User: A tyrosine on one of the target's helices stands out, because both helices of my 68-residue minibinder rest against it. The target is a transglutaminase domain-containing protein from an unclassified Ruminococcus.

Target sequence: MRYSYVKDYHNYVSDDNNHKLVKQLADEIKSLCDQCGYGESETIRETANFVQSIEYVDDMTSTGYTDFPKYPLETLYDQCGDCEDSSILLGALLKELGYGCIFIELPEHVAIGVKATEDAPGTYYDYNGSHYLYIETTNSGWDIGTLPDDFNEEKAKIYDVW

Starting binder: DPEDAFLEALEKLLEKFEEAFEDDEDFSDSDRIIFKLIEALADLFEENREDFEDLYEEREERYEERRQ

Predicted structure:
């Protein structure tokens, strides 16, 4: 089943067919981060770094369809995706790691917000009584809480990841 | 063919692994973690082969439906 709208992307995250590999990968991320003595913030950063390292390719090129978001398993096997694919994957990984997160929809773009304390620095969104820091999921080098300048002052729509 | 698609996925992962080696003069801690995750992911692909093949076939069915 394929879902074209961000409000339905939670179905990609909660799908049982992807859960086993995503959980195993999340466990590996946690293990490597624990070996480094990393806490929550560093673990979230490394998870985002991994997803950001995946090559950006629009879904038409990788799947032959426009508006064809990929399940986490597909993005991992393809080793490429666009902003919805990387956001779905990051959301699924954060879920398995036990970190709260949201989808953030911007004009023709989607990203992740990760639950943080209210004093955490960076661009944030409030949703259902909790505080979420923006994470750009495409391309390496984006710090947690940094919103690309193209989206300054744009209004965001917010959706559940699961 | 799901088997050919699976082998292609493994080949892509190994190419990414080799590219990381070629730019190894200034390995950051983050680069090292990504490198180890790619290595772990190759094993995880094998452990999850059935789930991959199921999704590959669903994607191929969707492609065939669109062509009709």
């Amino acid at each position: 089943m394929r879902y074209s709208y961000v409000k339905d992307y939670h179905n990609y995250v909660s799908d049982d067919n992807n859960h086993k590999l995503v959980k195993q990968l999340a466990d590996e991320i946690k293990s490597l981060c624990d070996q480094c003595g990393y806490g929550e913030s560093e673990t979230i950063r490394e998870t985002a770094n991994f997803v950001q390292s995946i090559e950006y390719v629009d879904d038409m090129t990788s799947t032959g369809y426009t508006d064809f978001p990929k399940y986490p398993l597909e993005t991992l096997y393809d080793q490429c995706g666009d902003c919805e694919d990387s956001s779905i994957l990051l959301g699924a990984l954060l879920k398995e790691l036990g970190y709260g997160c949201i989808f953030i929809e911007l004009p023709e773009h989607v990203a992740i917000g990760v639950k943080a304390t209210e004093d955490a620095p960076g661009t944030y969104y409030d949703y259902n009584g909790s505080h979420y820091l923006y994470i750009e999921t495409t391309n390496s080098g984006w710090d947690i809480g940094t919103l690309p300048d193209d989206f300054n002052e744009e209004k965001a729509k917010i959706y559940d990841v699961w | 063919d799901p088997e050919d698609a699976f082998l292609e996925a493994l080949e892509k992962l190994l190419e990414k692994f080799e590219e990381a080696f070629e730019d190894d003069e200034d390995f950051s801690d983050s680069d090292r973690i990504i490198f180890k995750l790619i290595e772990a992911l190759a094993d995880l692909f094998e452990e999850n082969r059935e789930d991959f093949e199921d999704l590959y076939e669903e994607r191929e069915e969707r492609y065939e439906e669109r062509r009709q």

Advisor: That is target Y77, which meets binder F6 and A9 on helix 1, and F45 and F52 on helix 2. All structures and binding outcomes here are computational estimates, and none has been measured.

User: With the starting binder as the working design, what is the expected effect of K16F+K36I+L37F+Y63H?

Advisor: It is expected to diminish binding greatly. Binder L37 originally sits among target E28, I29, L32 and F50, with binder K36 also against target L32. Phenylalanine may be too bulky for that site, but the mutant has no reliable placement on the target, and no single edit can be blamed.

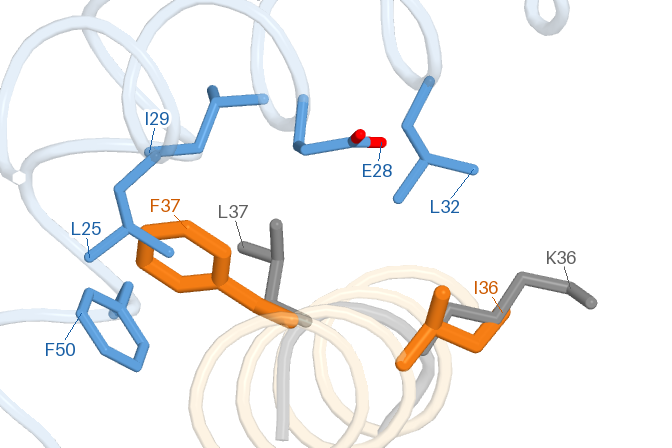
L37F and K36I near target L25, E28, I29, L32 and F50, with old side chains gray, new ones orange and target residues blue. The close-ups each come from a single predicted structure, whose polar contacts are dashed; the description keeps to bonds found in a majority of the models.

User: Does K16N+R32F+L37H+R59A reduce affinity?

Advisor: Yes, predicted affinity falls sharply. Histidine puts a polar ring at binder L37's largely hydrophobic site, and alanine cannot make binder R59's salt bridges to target E74 and D78. Binder R32 has no stable contact to lose. The mutant's binding geometry is uncertain, so these explanations are inferences.

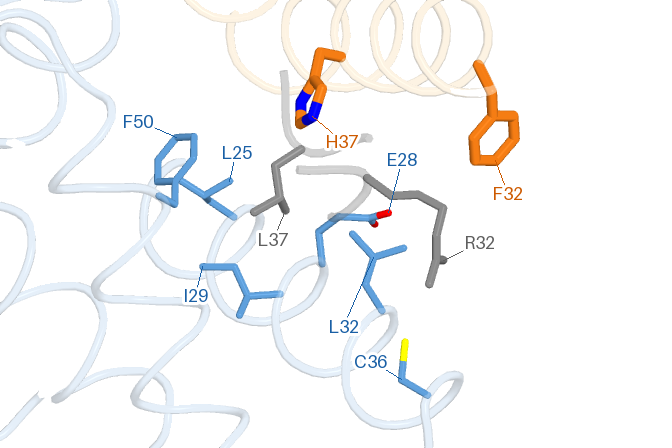
L37H and R32F, with the mutant overlaid on the earlier pose, near target L25, I29, L32, C36 and F50.

User: Would L55Y tighten or loosen the grip?

Advisor: Likely neither, by prediction. On helix 2, leucine lies against target Y71, L73 and E74. Tyrosine trades target Y71 for Y77 and hydrogen-bonds to E74. Other contacts come and go, perhaps cancelling out, and the working design keeps leucine.

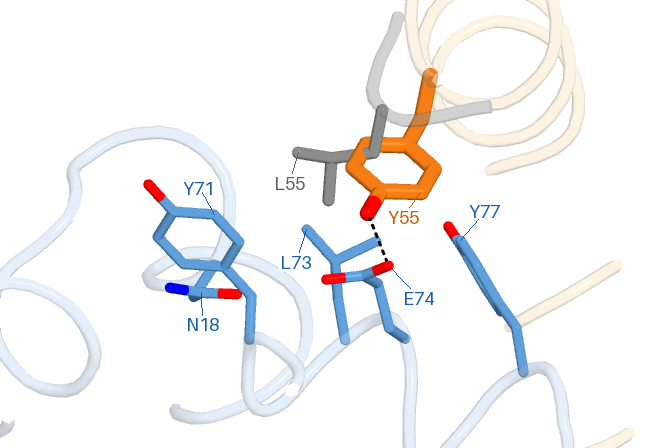
L55Y beside target Y71, L73, E74 and Y77.

User: Identify the impact of D29F+I34Y+L41Y+R66V on binding strength.

Advisor: Computed binding strength decreases greatly. In the working design, binder I34 fits against target N49 and F50, binder L41 against target L25, and binder R66 against target Y65. The larger tyrosines might crowd helix 2 away, though there is no trustworthy model of the mutant complex to confirm it.

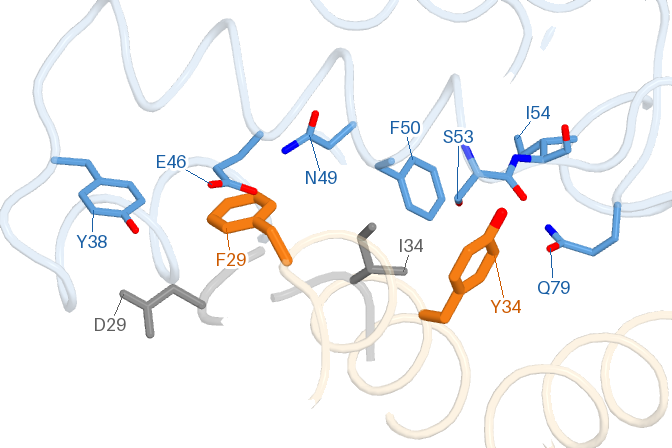
D29F and I34Y, with the mutant overlaid on the earlier pose, near target Y38, E46, N49 and F50.

User: Is binding gained or reduced with E64F?

Advisor: Neither; predicted binding is about the same. Binder E64, late in helix 2, has no lasting target contact, and phenylalanine only grazes target Y65. A hydrophobic ring probably offers little without a surface to bury it against.

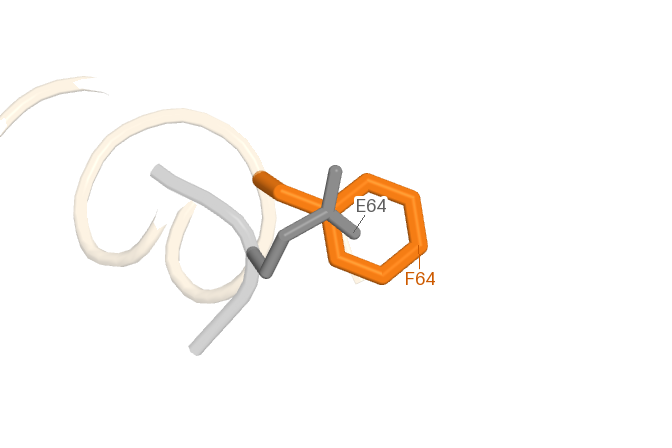
E64F, with no target residue close enough to be drawn.

User: What should I expect from N48H?

Advisor: It is expected to have little effect. Like asparagine, histidine rests on target K20 and L21 and hydrogen-bonds to Q24, so it appears to fill the same role on helix 2. The working design retains N48.

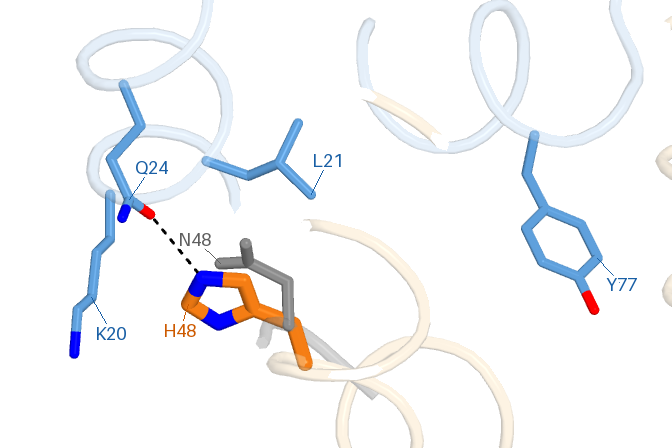
N48H beside target K20, L21, Q24 and Y77.

User: Does K12R+I33T+R59K+E64R lower affinity?

Advisor: Yes, it lowers predicted affinity. Binder K59 keeps the salt bridge to target D78 but loses the one to E74, along with the packing against F68. Arginine's broad charged group may span the two acids better than lysine can, though that edit is not isolated. Binder T33 still touches target E46, and binder R64 makes no stable contact. New hydrogen bonds from binder R12 to the target backbone at Y77 and D78 do not rescue the mutant.

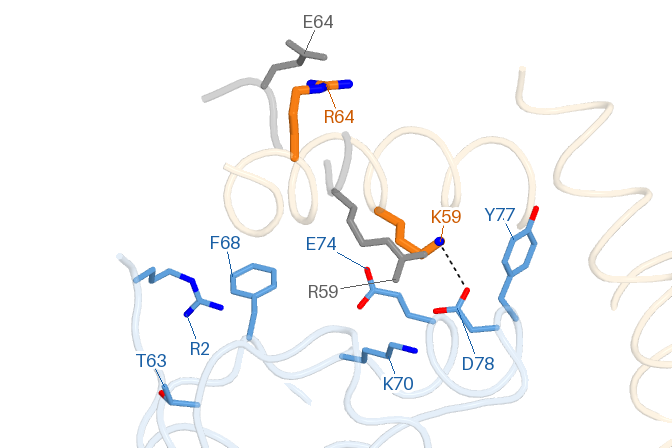
R59K and E64R, with target F68, K70, E74 and D78 among the residues shown.

User: Would D51N make the grip tighter or looser?

Advisor: Probably neither, as modelled. Binder D51 only brushes target N17, K20 and L73, and asparagine has no consistent partner, so this charge seems dispensable.

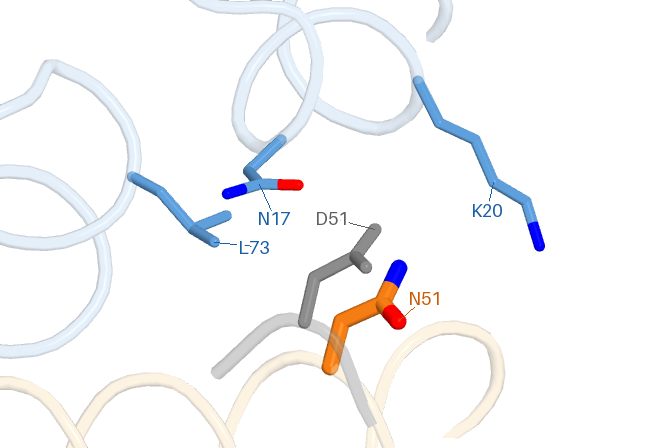
D51N near target N17, K20 and L73.

User: How does K16E+I34V+E47D+R62W affect binding strength?

Advisor: Predicted strength is essentially unaffected. Binder W62 keeps the contact with target F68 and adds R2 and Y65. Meanwhile, K16E drops a hydrogen bond to target Q79, E47D drops one to target Q24, and I34V keeps target F50 but loses N49. Gains may offset losses, and the starting binder remains the working design.

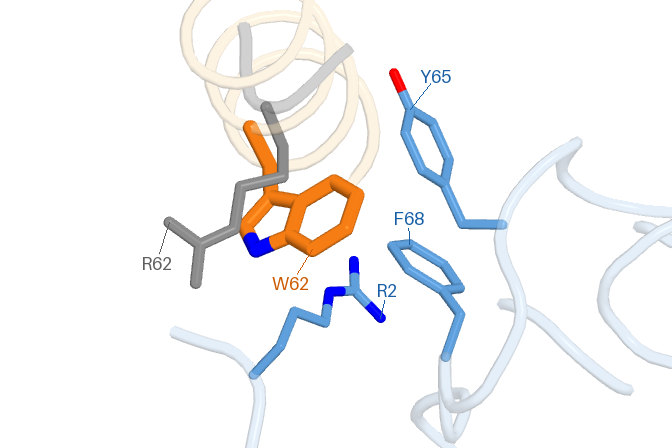
R62W beside target R2, Y65 and F68.

User: Is binding gained or reduced with L13N+S30T+E58R+Y63F?

Advisor: Gained, in the prediction, and this mutant becomes the working design. Binder N13 hydrogen-bonds to target Q79, where leucine only packs. Binder T30 preserves serine's hydrogen bonds to target E46 and N49 and adds packing against both, plausibly through its extra methyl group. Binder F63 spreads from target Y65 onto T63 and F68 as well. E58R gives up a salt bridge to target R2 and a hydrogen bond to the M1 backbone for a faint contact with target N17. The credit belongs to the edits as a set.

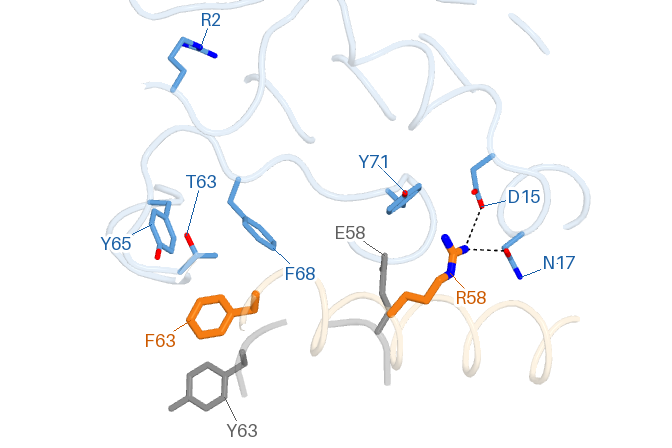
Y63F and E58R with target R2, D15, N17, T63, Y65 and F68.

User: What is the expected effect of P2F+E8D+L10I+R59M on that design?

Advisor: It is expected to diminish binding. Binder M59 lies against target E74 and Y77 but has no charge to maintain arginine's salt bridges to E74 and D78. On helix 1, P2F swaps a backbone hydrogen bond to target Y77 for packing, L10I retains target Q79, and E8D stays out of steady contact. The lost bridges are a plausible cause, as in the lysine mutant.

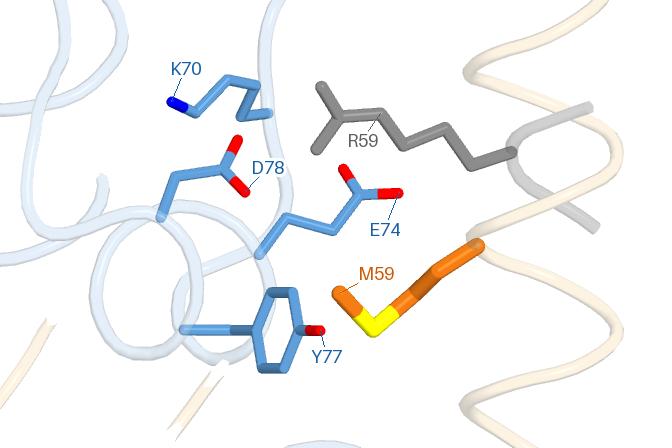
R59M beside target K70, E74, Y77 and D78.

User: Does I33L+L37K+L44N+F52Y reduce affinity?

Advisor: Yes, computed affinity drops steeply. In the working design, binder L37 nestles among target L25, E28, I29, L32 and F50, while binder L44 covers target L21, Q24 and L25. Burying a charge and an amide on this oily surface is probably costly. The other edits also alter interface residues, and the mutant finds no dependable binding mode to inspect.

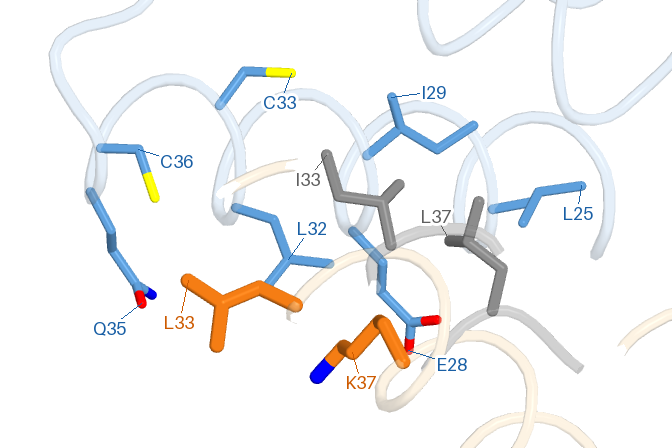
L37K and I33L near target L25, E28, I29, L32 and C36.

User: Would T30R+F45Y+D51L+R59T tighten or loosen the grip?

Advisor: Loosen it greatly, according to the prediction. Binder R30 loses threonine's hydrogen bonds to target E46 and N49. Binder F45 sits among target L21, L73, L76 and Y77, whereas tyrosine holds none of them steadily, perhaps because its hydroxyl is hard to bury. Binder T59 scarcely reaches target E74, and D51L shifts contact from target N17 to K20. Several of these changes could contribute.

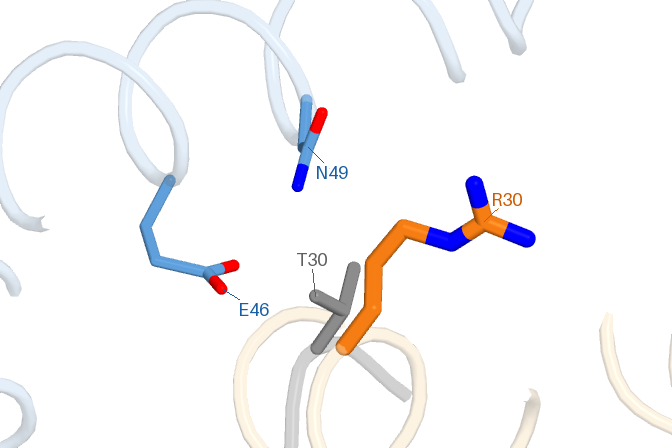
T30R beside target E46 and N49.

User: Identify the impact of N13R on binding strength.

Advisor: Predicted strength increases, and R13 joins the working design. Asparagine hydrogen-bonds to target Q79 alone; arginine keeps that partner and also bonds to the side chain and backbone of target S53. This lone edit earns the credit, probably through arginine's longer reach and additional hydrogen-bond donors.

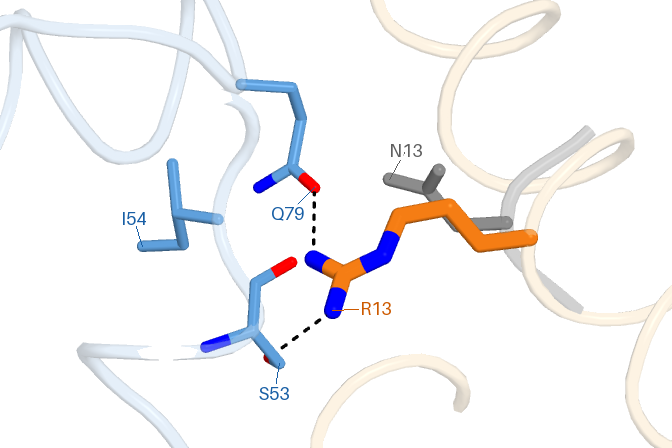
N13R beside target S53, I54 and Q79.

User: Is binding gained or reduced with F6D?

Advisor: Reduced, as computed. Binder F6 lays its ring against target Y77, which the short, charged aspartate hardly reaches. Binder L7 picks up contact with that tyrosine, but apparently cannot make up for the ring. F6 stays.

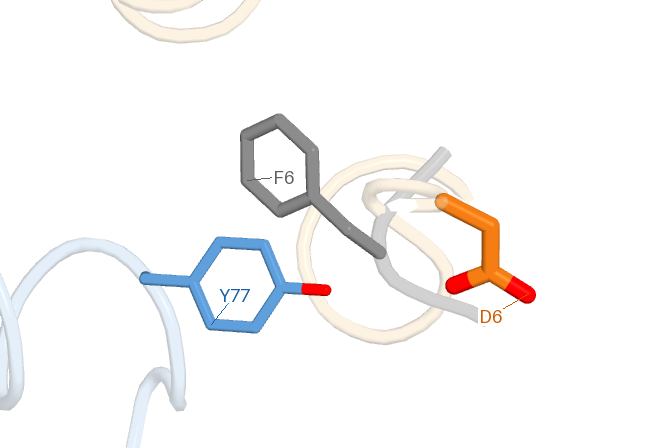
F6D beside target Y77, with the old binder overlaid on the new pose.

User: What effect is expected from A5E?

Advisor: No appreciable effect is expected. Neither alanine nor glutamate at this helix 1 position holds a target contact, and the working design keeps alanine.

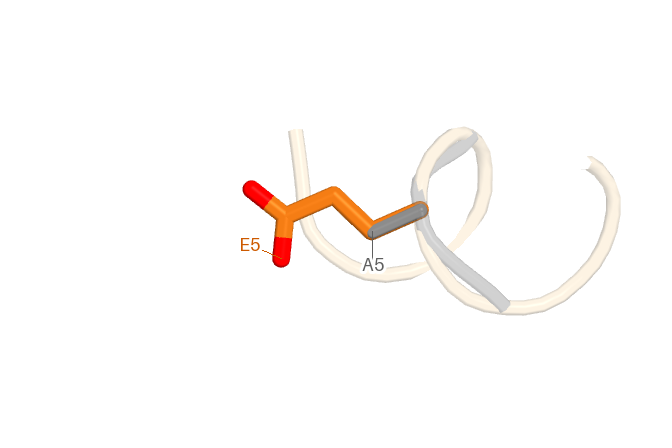
A5E, with no target residue near enough to show.

User: Does F63L reduce affinity?

Advisor: No, it leaves predicted affinity about as it is. Leucine still covers target Y65 and F68, while losing target T63 and the backbone hydrogen bond to Y65. An aromatic ring therefore seems optional here, though the working design keeps F63.

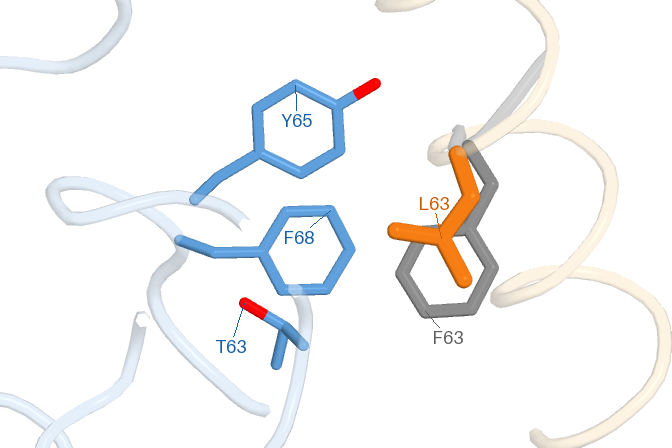
F63L beside target T63, Y65 and F68.

User: Which design comes out best overall?

Advisor: The one carrying L13R+S30T+E58R+Y63F. It is predicted to bind far better than the start, and its interface is modelled with confidence.

Final binder: DPEDAFLEALEKRLEKFEEAFEDDEDFSDTDRIIFKLIEALADLFEENREDFEDLYERREERFEERRQ

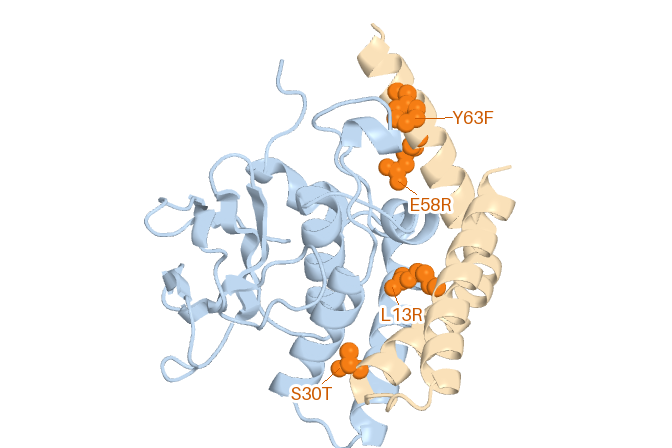
The whole final complex, with the target pale blue, the binder pale orange and side chains that differ from the start as orange spheres.

User: What does this target want from a binder?

Advisor: The predictions favor a hydrophobic face on helix 2, built from binder I34, L37, L41, L44 and F45, over target L21, L25, I29, L32, F50 and L76. On helix 1, they favor phenylalanine at position 6 against target Y77 and arginine at 13 reaching target S53 and Q79. Those two choices have the support of single edits.

The evidence for the rest is less direct. It favors a small hydroxyl side chain at binder 30 for target E46 and N49, arginine at binder 59 for target E74 and D78, and phenylalanine or leucine at binder 63 for target Y65 and F68. Edits at binder 5, 51 and 64 change little alone, while 48 tolerates histidine and 55 tyrosine.

In the binder, the predictions disfavor aspartate at 6 and, judging only from combined edits, replacing R59 or putting bulkier, polar or charged side chains into the hydrophobic face, especially at L37.